Designing a small protein binder for an acyl-CoA thioester hydrolase

Our target is an acyl-CoA thioester hydrolase from Neolewinella, possibly a single domain of the full protein. The site combines an exposed beta strand with a neighbouring helix and several loops. All the structures and binding effects we will see come from computation, and none from experiment.

Here is the target: MMRVVPQSSVTSPAPSAGKIYHETILSVRFCEVDSYQIVWHGNYVNYLEVGREAFGKKFGISYQSLIDRGLRAPIIHVEMNYRRSLKYGDRFLVLTEYVEKPQAKICFSYKLTSLDGKIIYCRGKTEQALQDIDTGRTLPSLPDWHAGWLAQAKSMI

And here is our starting binder, 65 residues long: MITIYIRYRGRHFVLIIYDDGSWEFRELPPSEAPKFSEDDDDYPENDPDADIQLDIMITYFLPNQ

The two are predicted to dock like this:
């Protein structure tokens, strides 16, 4: 019997093959919406942070993991592509995907969707500069442990 | 302070949120906007559930609209 290959939901893409990702389910809370019960656009970055934190805990690149390696990683760039409003009471997925860069950065892309993936609310991107925790200087290149971490993280998918 | 670069319906904006909760919202010329790598910009033009609040912000809070 031949296995049917995925088909009809091509406009709601799954994560790319070989990519490291994590899915987090959230609900819109009352404190996050305006008088129209629509999420204020500045609050979406908090959803990205929840996704990024969950990713970091799963794959061993959390804020604490970086501190243990003598690094900090402040956000230096945020991009948002809003498509459809989240409303009070909506449940949604935050798909957090690691984006490999040659520079000394930790980069993520995000997709916020309905639970069945058929509605895309927005996409986001964040960049974090890797900095020496003692000097505050941005590293000139990715640290030596990064390749090993990435290989291990890929093996966990 | 957090700076959010926004793409919406082919236009570019920046939302700056200050530590005291105040904010600025400005449209950017394409030359000043970050290059968004995603080409999936399929906004439904007649979707009543599209981000109407952002449309309101654009219409009423930006100068020289």

The target's strand runs from Ile76 to Tyr82, with His41 and Tyr44 on the helix nearby. Arg83, Arg84, Lys87, Arg123 and Lys125 supply positive charge. The binder lays its first strand along the target's, brings an acidic loop to the arginines, and rests a helix near target His41. Mutations always refer to the binder, and each mutant is built on, and compared with, the best design so far.

We begin with I6S+Y8F+E38K. Ile6 and Tyr8 both lean on target Tyr82, while Glu38 has no lasting partner. The mutant is predicted to be deleterious, and the model cannot place it reliably. Less nonpolar surface against Tyr82, or a lysine near a positive patch, could be responsible.

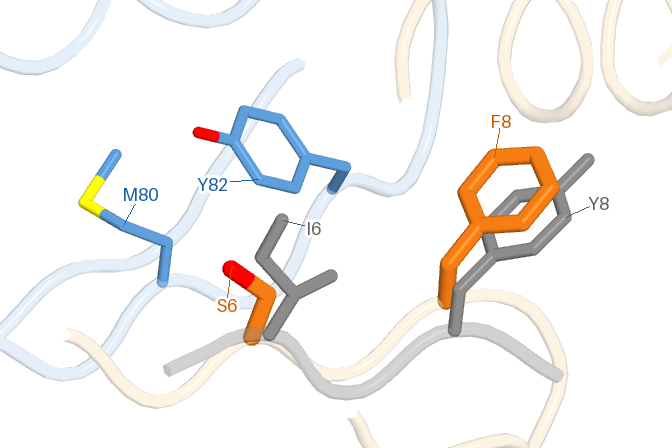
I6S and Y8F near target Met80 and Tyr82, with old side chains in gray, new ones in orange and target residues in blue. Each close-up shows one of several predicted models, with close polar atoms joined by dashes; the text follows the consensus of the predictions, so the two can differ.

Next is T3M+I4S+D42Q. Thr3 grazes target Val78, Ile4 sits against target Val45, Val78 and Met80, and Asp42 makes a backbone hydrogen bond with target Arg83. This comes out far behind in the prediction, with no dependable binding arrangement. Putting a small polar serine against a greasy patch is one plausible cause.

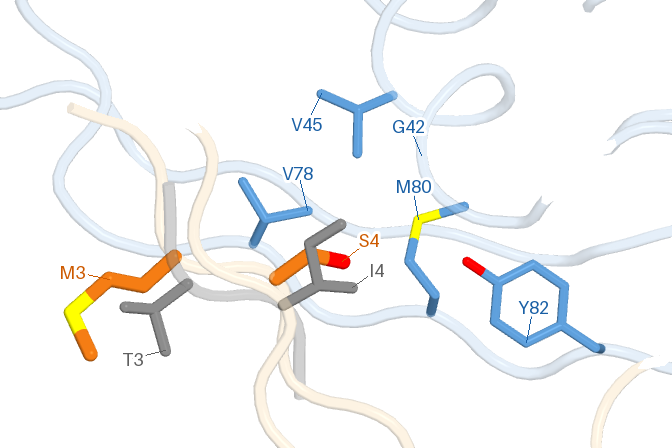
I4S and T3M with target Gly42, Val45, Val78, Met80 and Tyr82.

In Y5L+D49N+L54A, Tyr5 pairs with the target strand and covers its His77 and Glu79, Asp49 forms a salt bridge with target Arg84, and Leu54 touches target His41 and Tyr82. The change is predicted to be neutral, but the binder docks differently. Leu5 has no stable contact, Asn49 only brushes Arg84, and Ala54 pairs its backbone with Tyr82 and bonds to Arg83. The new arrangement may offset the losses.

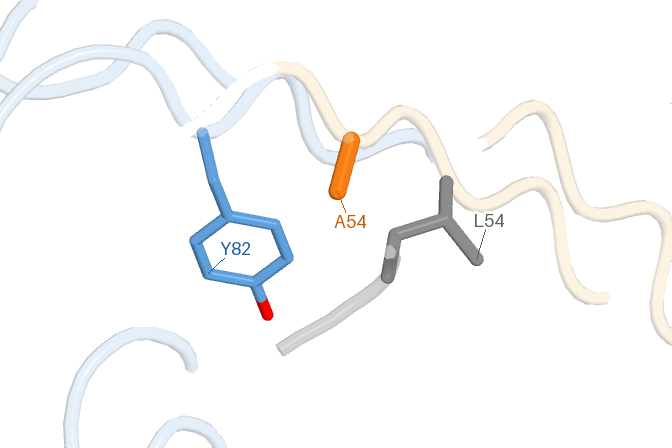
L54A near target Tyr82, with the old binder superimposed on the new pose.

Now consider I2N+F36L+L54Q. Ile2 lightly touches target Val45 and Val78, Phe36 lies on target Glu79, and Leu54 meets target His41 and Tyr82. By the model, this mutant is much less likely to bind, and its position is uncertain. Exchanging hydrophobic side chains for amides may hurt, though alanine was tolerated at 54, so leucine itself does not seem essential.

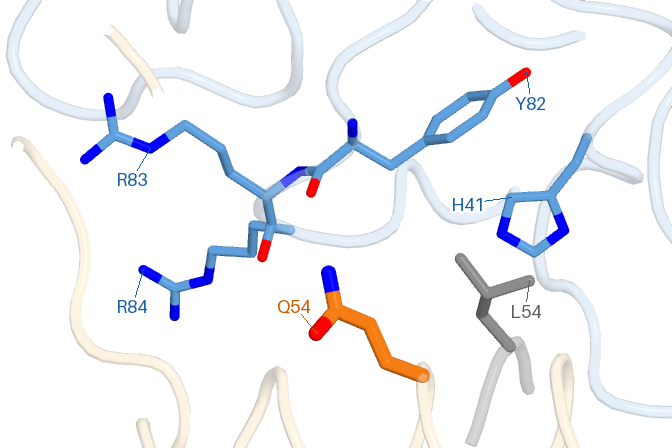
L54Q with target His41, Tyr82, Arg83 and Arg84, the mutant superimposed on the earlier pose.

With I17A+I52M+L54I we change Leu54 again, along with Ile17, which rests on target Gly42, and Ile52, which skims target Ile38 and Ser85. This is predicted to be very harmful, and no trustworthy complex emerges. Alanine at 17 might loosen the binder's sheet, or branched isoleucine might fit its helix poorly.

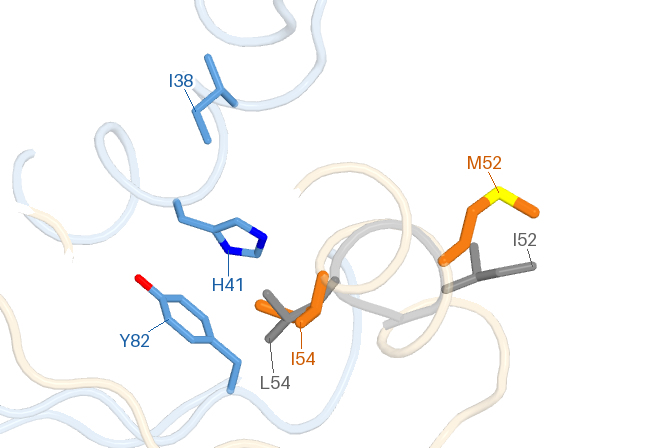
L54I and I52M with target Ile38, His41 and Tyr82.

S37D+I56N replaces Ser37, hydrogen bonded to target Lys125, and Ile56, which has no regular contact. The prediction is essentially unchanged. Asp37 forms a salt bridge with target Arg123, Asn56 bonds to target Asp34, and binder Thr3 pairs with target Ile76 and Val78. Meanwhile, binder Ile4 leaves target Val45 and Met80, and binder Leu15 leaves target Trp40, so gains and losses may cancel.

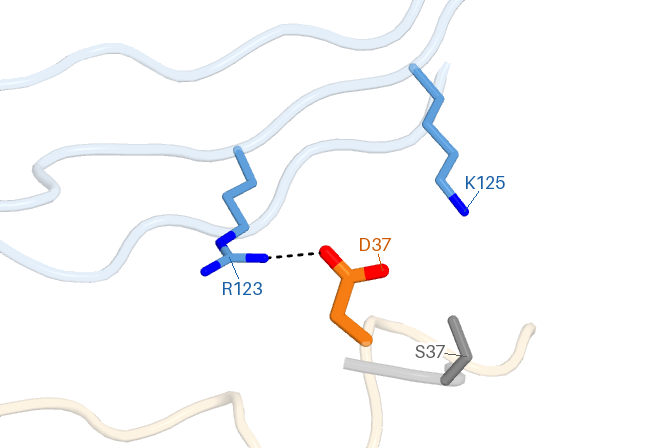
S37D with target Arg123 and Lys125, the old binder superimposed on the new pose.

Then comes Y8I+Q53M+I56N. Tyr8 lies against target Tyr82, Gln53 just reaches target Asp34, Ile38 and His41, and Ile56 is unengaged. This is predicted to be beneficial, and we carry all three mutations forward. The binder shifts, Ile8 stays on Tyr82, and Met53 nestles against target His41, Tyr44 and Tyr82. The Asn56 bond and the strand adjustments also appeared in the previous, neutral mutant, which points toward position 8 or 53. A flexible, nonpolar methionine plausibly suits that cluster of rings.

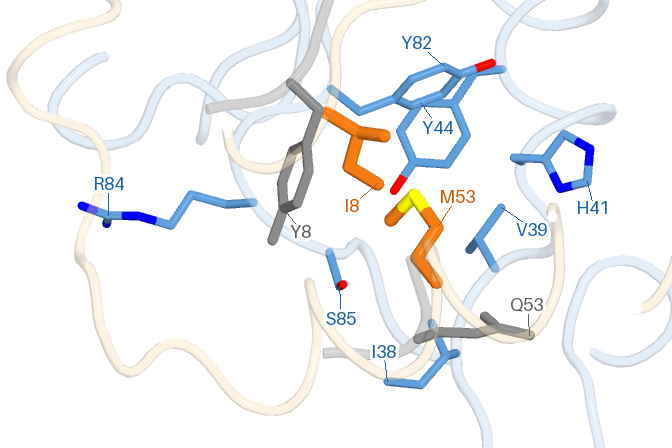
Q53M and Y8I with target Ile38, Val39, His41, Tyr44, Tyr82, Arg84 and Ser85.

On this background we try R7E+D42E+D49V. Arg7 pairs its backbone with target Met80 and Tyr82 and touches target Asn81, while Asp42 grazes target Arg83. Asp49 now contacts target Ile38, Ser85 and Lys87, the lysine through a salt bridge. The mutant comes out level in the prediction. Glu7 keeps the pairing and bonds to Asn81, Glu42 makes a backbone hydrogen bond with target Arg84, and Val49 rests on Ser85. These may compensate for the missing salt bridge.

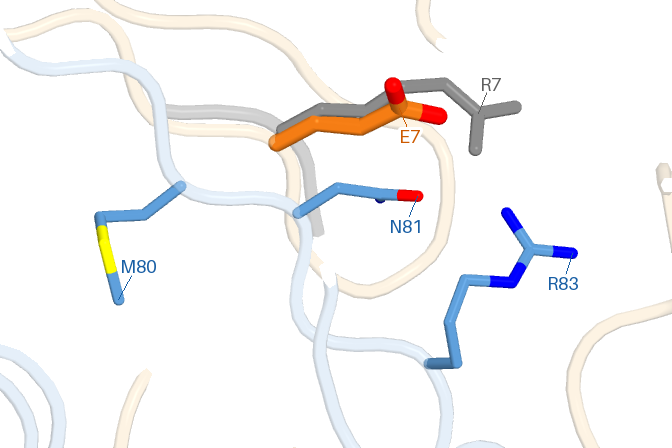
R7E with target Met80, Asn81 and Arg83.

D42E+D49S revisits Asp42, at the edge of target Arg83, and Asp49, the partner of target Lys87. It is predicted to be harmless, with no gain. Glu42 remains marginal, while Ser49 touches target Ile38 and bonds to target Ser85. Again, the charge at 49 looks dispensable.

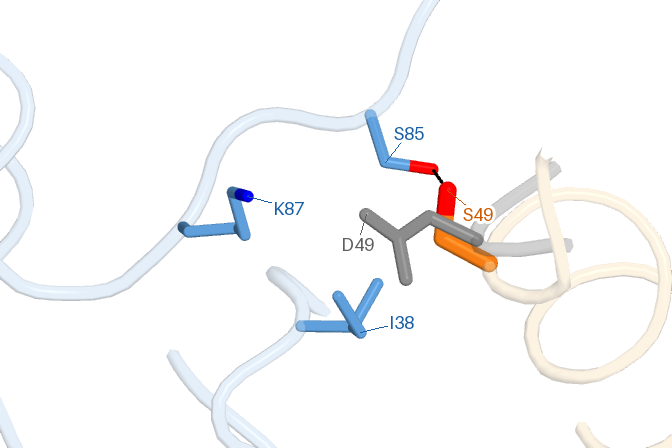
D49S with target Ile38, Ser85 and Lys87.

In I6Q+R9I+M57Y, Ile6 sits on target Tyr82, Arg9 hardly reaches it, and Met57 touches target His41. These mutations are expected to hurt badly. Gln6 contacts target Met80 and bonds to Tyr82, Ile9 stays peripheral, and Tyr57 keeps His41. However, binder Met53 loses His41 and Tyr44 of the target. Perhaps the bulkier tyrosine displaces it, or glutamine sits poorly in the strand.

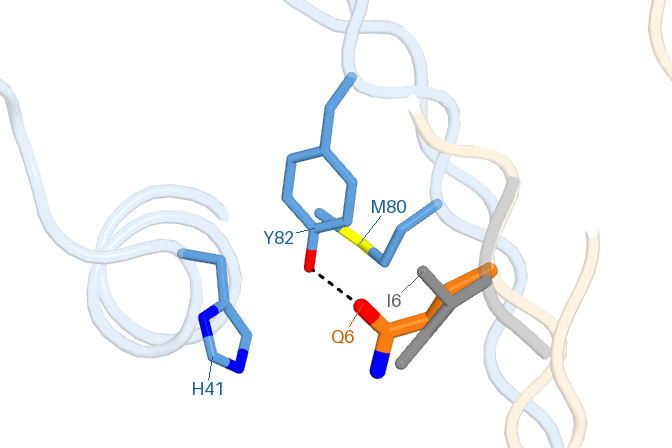
I6Q with target His41, Met80 and Tyr82.

Next, I2V+Y43D. Ile2 loosely touches target Ile75, Ile76 and Val78, and Tyr43 lies against target Arg83. This mutant comes out ahead in the prediction, so both mutations stay. Val2 settles on Ile75, Asp43 forms a salt bridge with Arg83, and binder Asp40 joins in. Better charge matching is a likely reason, although the snugger valine may also contribute.

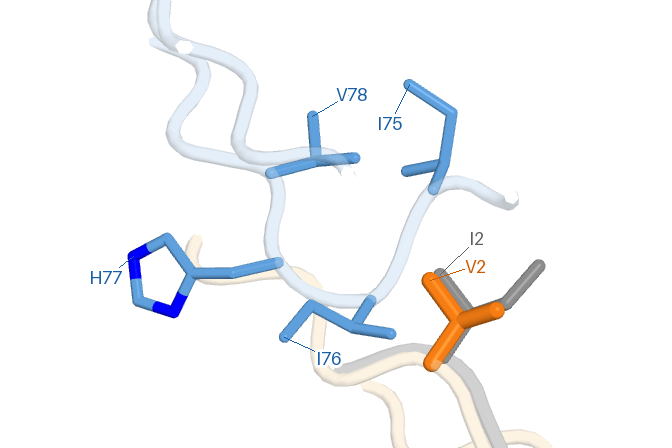
I2V with target Ile75, Ile76, His77 and Val78.

We turn to M1S+D39Y+M53W. Met1 brushes target Ile75 and Ile76, Asp39 has a salt bridge with target Arg123, and Met53 occupies the target's ring cluster. The result is predicted to be deleterious. Ser1 changes little, and Tyr39 touches Arg123 without a charge to offer. Trp53 spreads over more of the target but misses its Tyr44, and binder Asp40 and Asp43 lose target Arg83. Broader contact apparently fails to repay those losses.

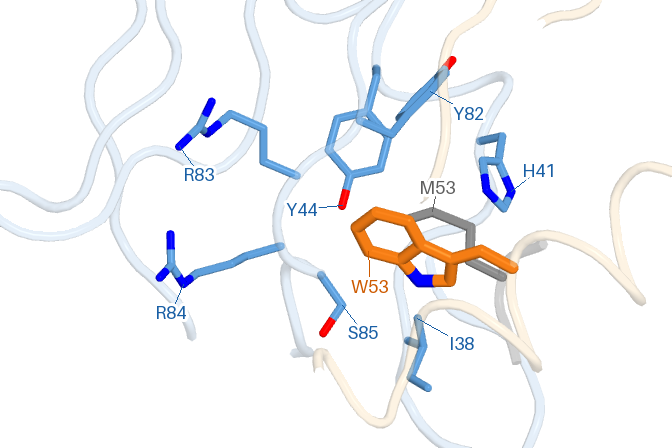
M53W with target Ile38, His41, Tyr44, Tyr82, Arg83, Arg84 and Ser85.

R7E+D42E now appears as a pair. Arg7 has its strand pairing and a hydrogen bond to target Asn81, and Asp42 skims target Arg83. By the model, the mutant is less likely to bind. Glu7 keeps the pairing but lacks the Asn81 bond, Glu42 bonds to target Arg84, and binder Asp40 loses Arg83. The pair was tolerated alongside D49V in an earlier design, so its effect seems to depend on context.

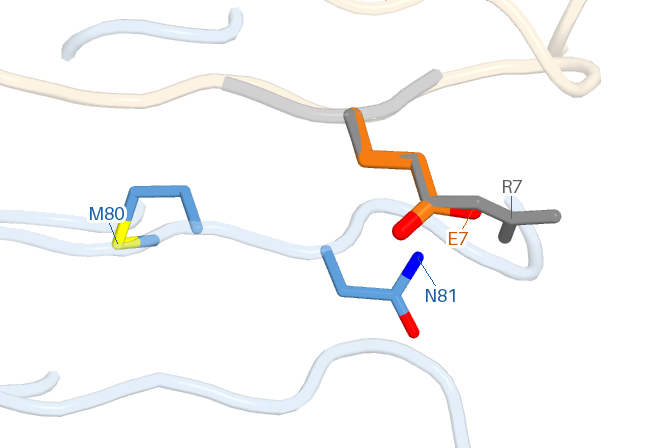
R7E with target Met80 and Asn81.

R7L+A50T changes that same arginine beside target Asn81, plus Ala50, which makes a backbone hydrogen bond with target Ser85. It is predicted to be neutral. Leu7 keeps the strand pairing, Thr50 keeps its bond and touches target Arg84, and binder Asp43 loses its salt bridge. Position 7 probably contributes largely through its backbone.

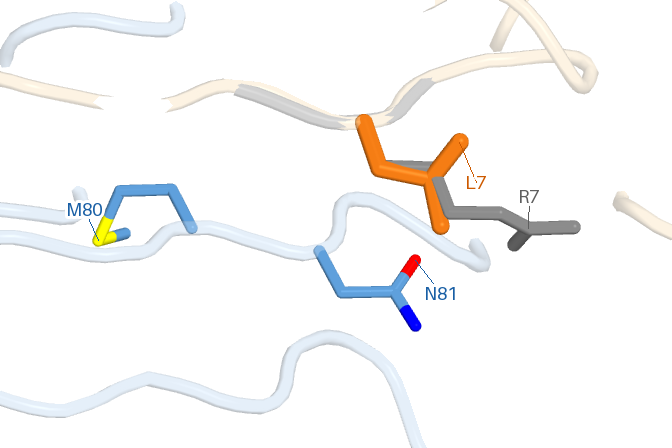
R7L with target Met80 and Asn81.

In Y5I+I6W+R9V, Tyr5 pairs with the target strand and covers its His77, Ile6 meets target Tyr82, and Arg9 grazes that ring. This comes out behind in the prediction. Ile5 preserves the contacts, Val9 has none that persist, and Trp6 adds target His41 and Met80. Yet binder Val2 leaves target Ile75, and binder Asp39 and Asp43 lose their salt bridges. The large indole may push the interface out of alignment.

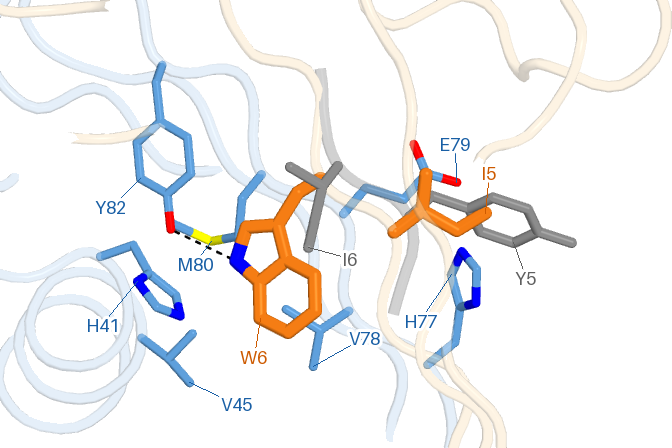
Y5I and I6W with target His41, Val45, His77, Val78, Glu79, Met80 and Tyr82.

Now take I6T+D39N+N56T. Ile6 contacts target Tyr82, Asp39 pairs with target Arg123, and Asn56 bonds to target Asp34. These are expected neither to help nor to hurt. Thr6 holds on to Tyr82, while Asn39 disengages and Thr56 keeps only faint contacts. Threonine is beta-branched like isoleucine, which may explain why this mutant fares better than those with serine, glutamine or tryptophan at 6.

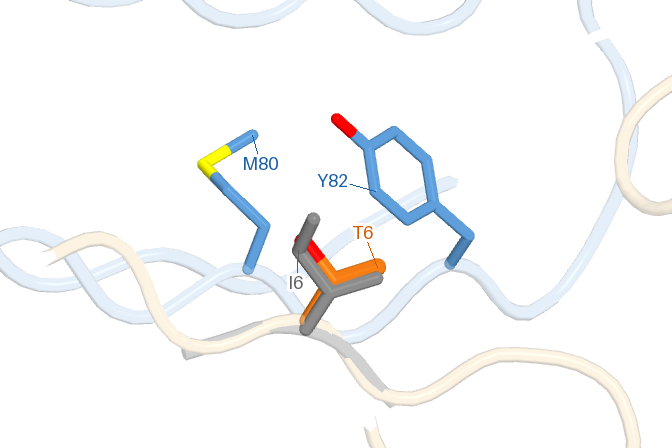
I6T with target Met80 and Tyr82.

S37D+D42K+D43E reworks the loop. Ser37 and Asp42 only brush target Arg123 and Arg83, respectively, while Asp43 has a salt bridge with Arg83. The mutant is predicted to be helpful, and we keep all three mutations. Asp37 forms salt bridges with target Arg123 and Lys125, Lys42 makes a backbone hydrogen bond with target Arg84, and Glu43 both lies along Arg83 and pairs with its charge. Binder Asp39 also draws closer as Asp40 lets go. Since S37D brought no gain in earlier company, the placement of these charges together may be what matters.

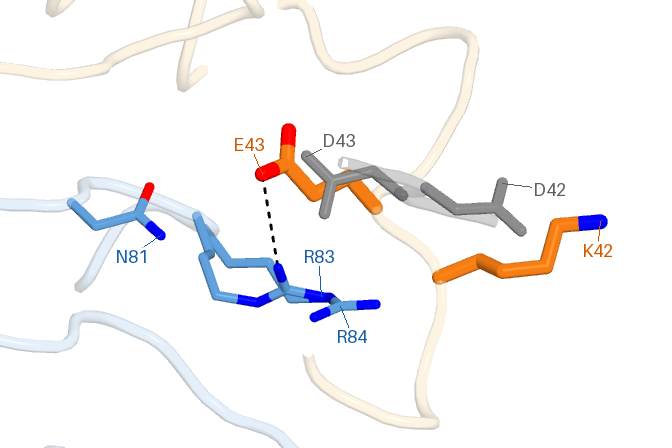
D43E and D42K with target Asn81, Arg83 and Arg84.

In V2T+I8N+E43A, Val2 rests on target Ile75, Ile8 on target Tyr82, and Glu43 on target Arg83, with its salt bridge. This is predicted to be harmful. Thr2 adds a hydrogen bond to the backbone of Ile75, and Asn8 and Ala43 still touch their partners, but the salt bridge is gone and binder Arg7 loses its bond to target Asn81. The missing charge, or a polar amide against the ring, could explain the decline.

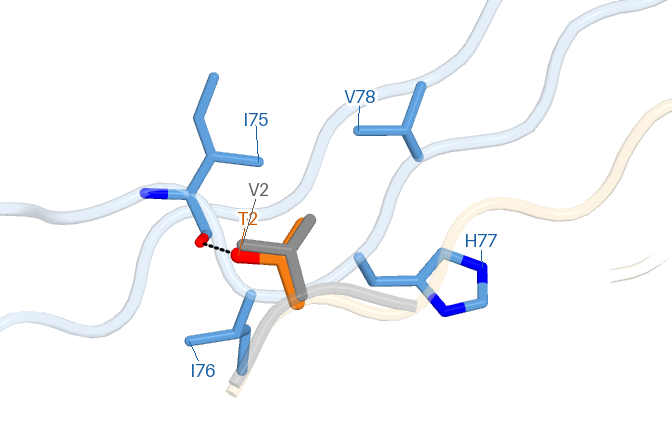
V2T with target Ile75, Ile76, His77 and Val78.

The best design overall therefore carries I2V+Y8I+S37D+D42K+Y43E+Q53M+I56N. It comes out far ahead of the start in the prediction, with a confidently modelled interface.

Its sequence is: MVTIYIRIRGRHFVLIIYDDGSWEFRELPPSEAPKFDEDDDKEPENDPDADIMLDNMITYFLPNQ

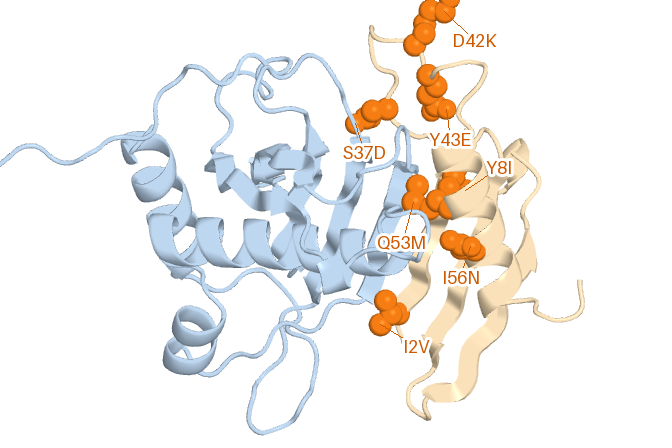
The final complex, with the target in pale blue, the binder in pale orange and side chains that differ from the start as orange spheres.

So what does this target want? The predictions favor a binder strand whose positions 3, 5 and 7 pair with the target backbone between Ile76 and Tyr82. Alongside, they favor compact, beta-branched side chains: valine at 2, isoleucine at 4 and 8, and isoleucine or threonine at 6. On the binder's helix, they favor methionine at 53 against target His41, Tyr44 and Tyr82, while position 49 is forgiving. In the loop, they favor acids at 37, 39 and 43 facing target Arg83, Arg123 and Lys125, though not every salt bridge is needed and position 42 accepts lysine.

The predictions lean against serine at 4, asparagine at 8, serine or glutamine at 6, and tryptophan at 6 or 53. Since the mutations always came in groups, these preferences are inferences. The recurring lesson of the models is that extra contacts at one position can come at the expense of the fit elsewhere.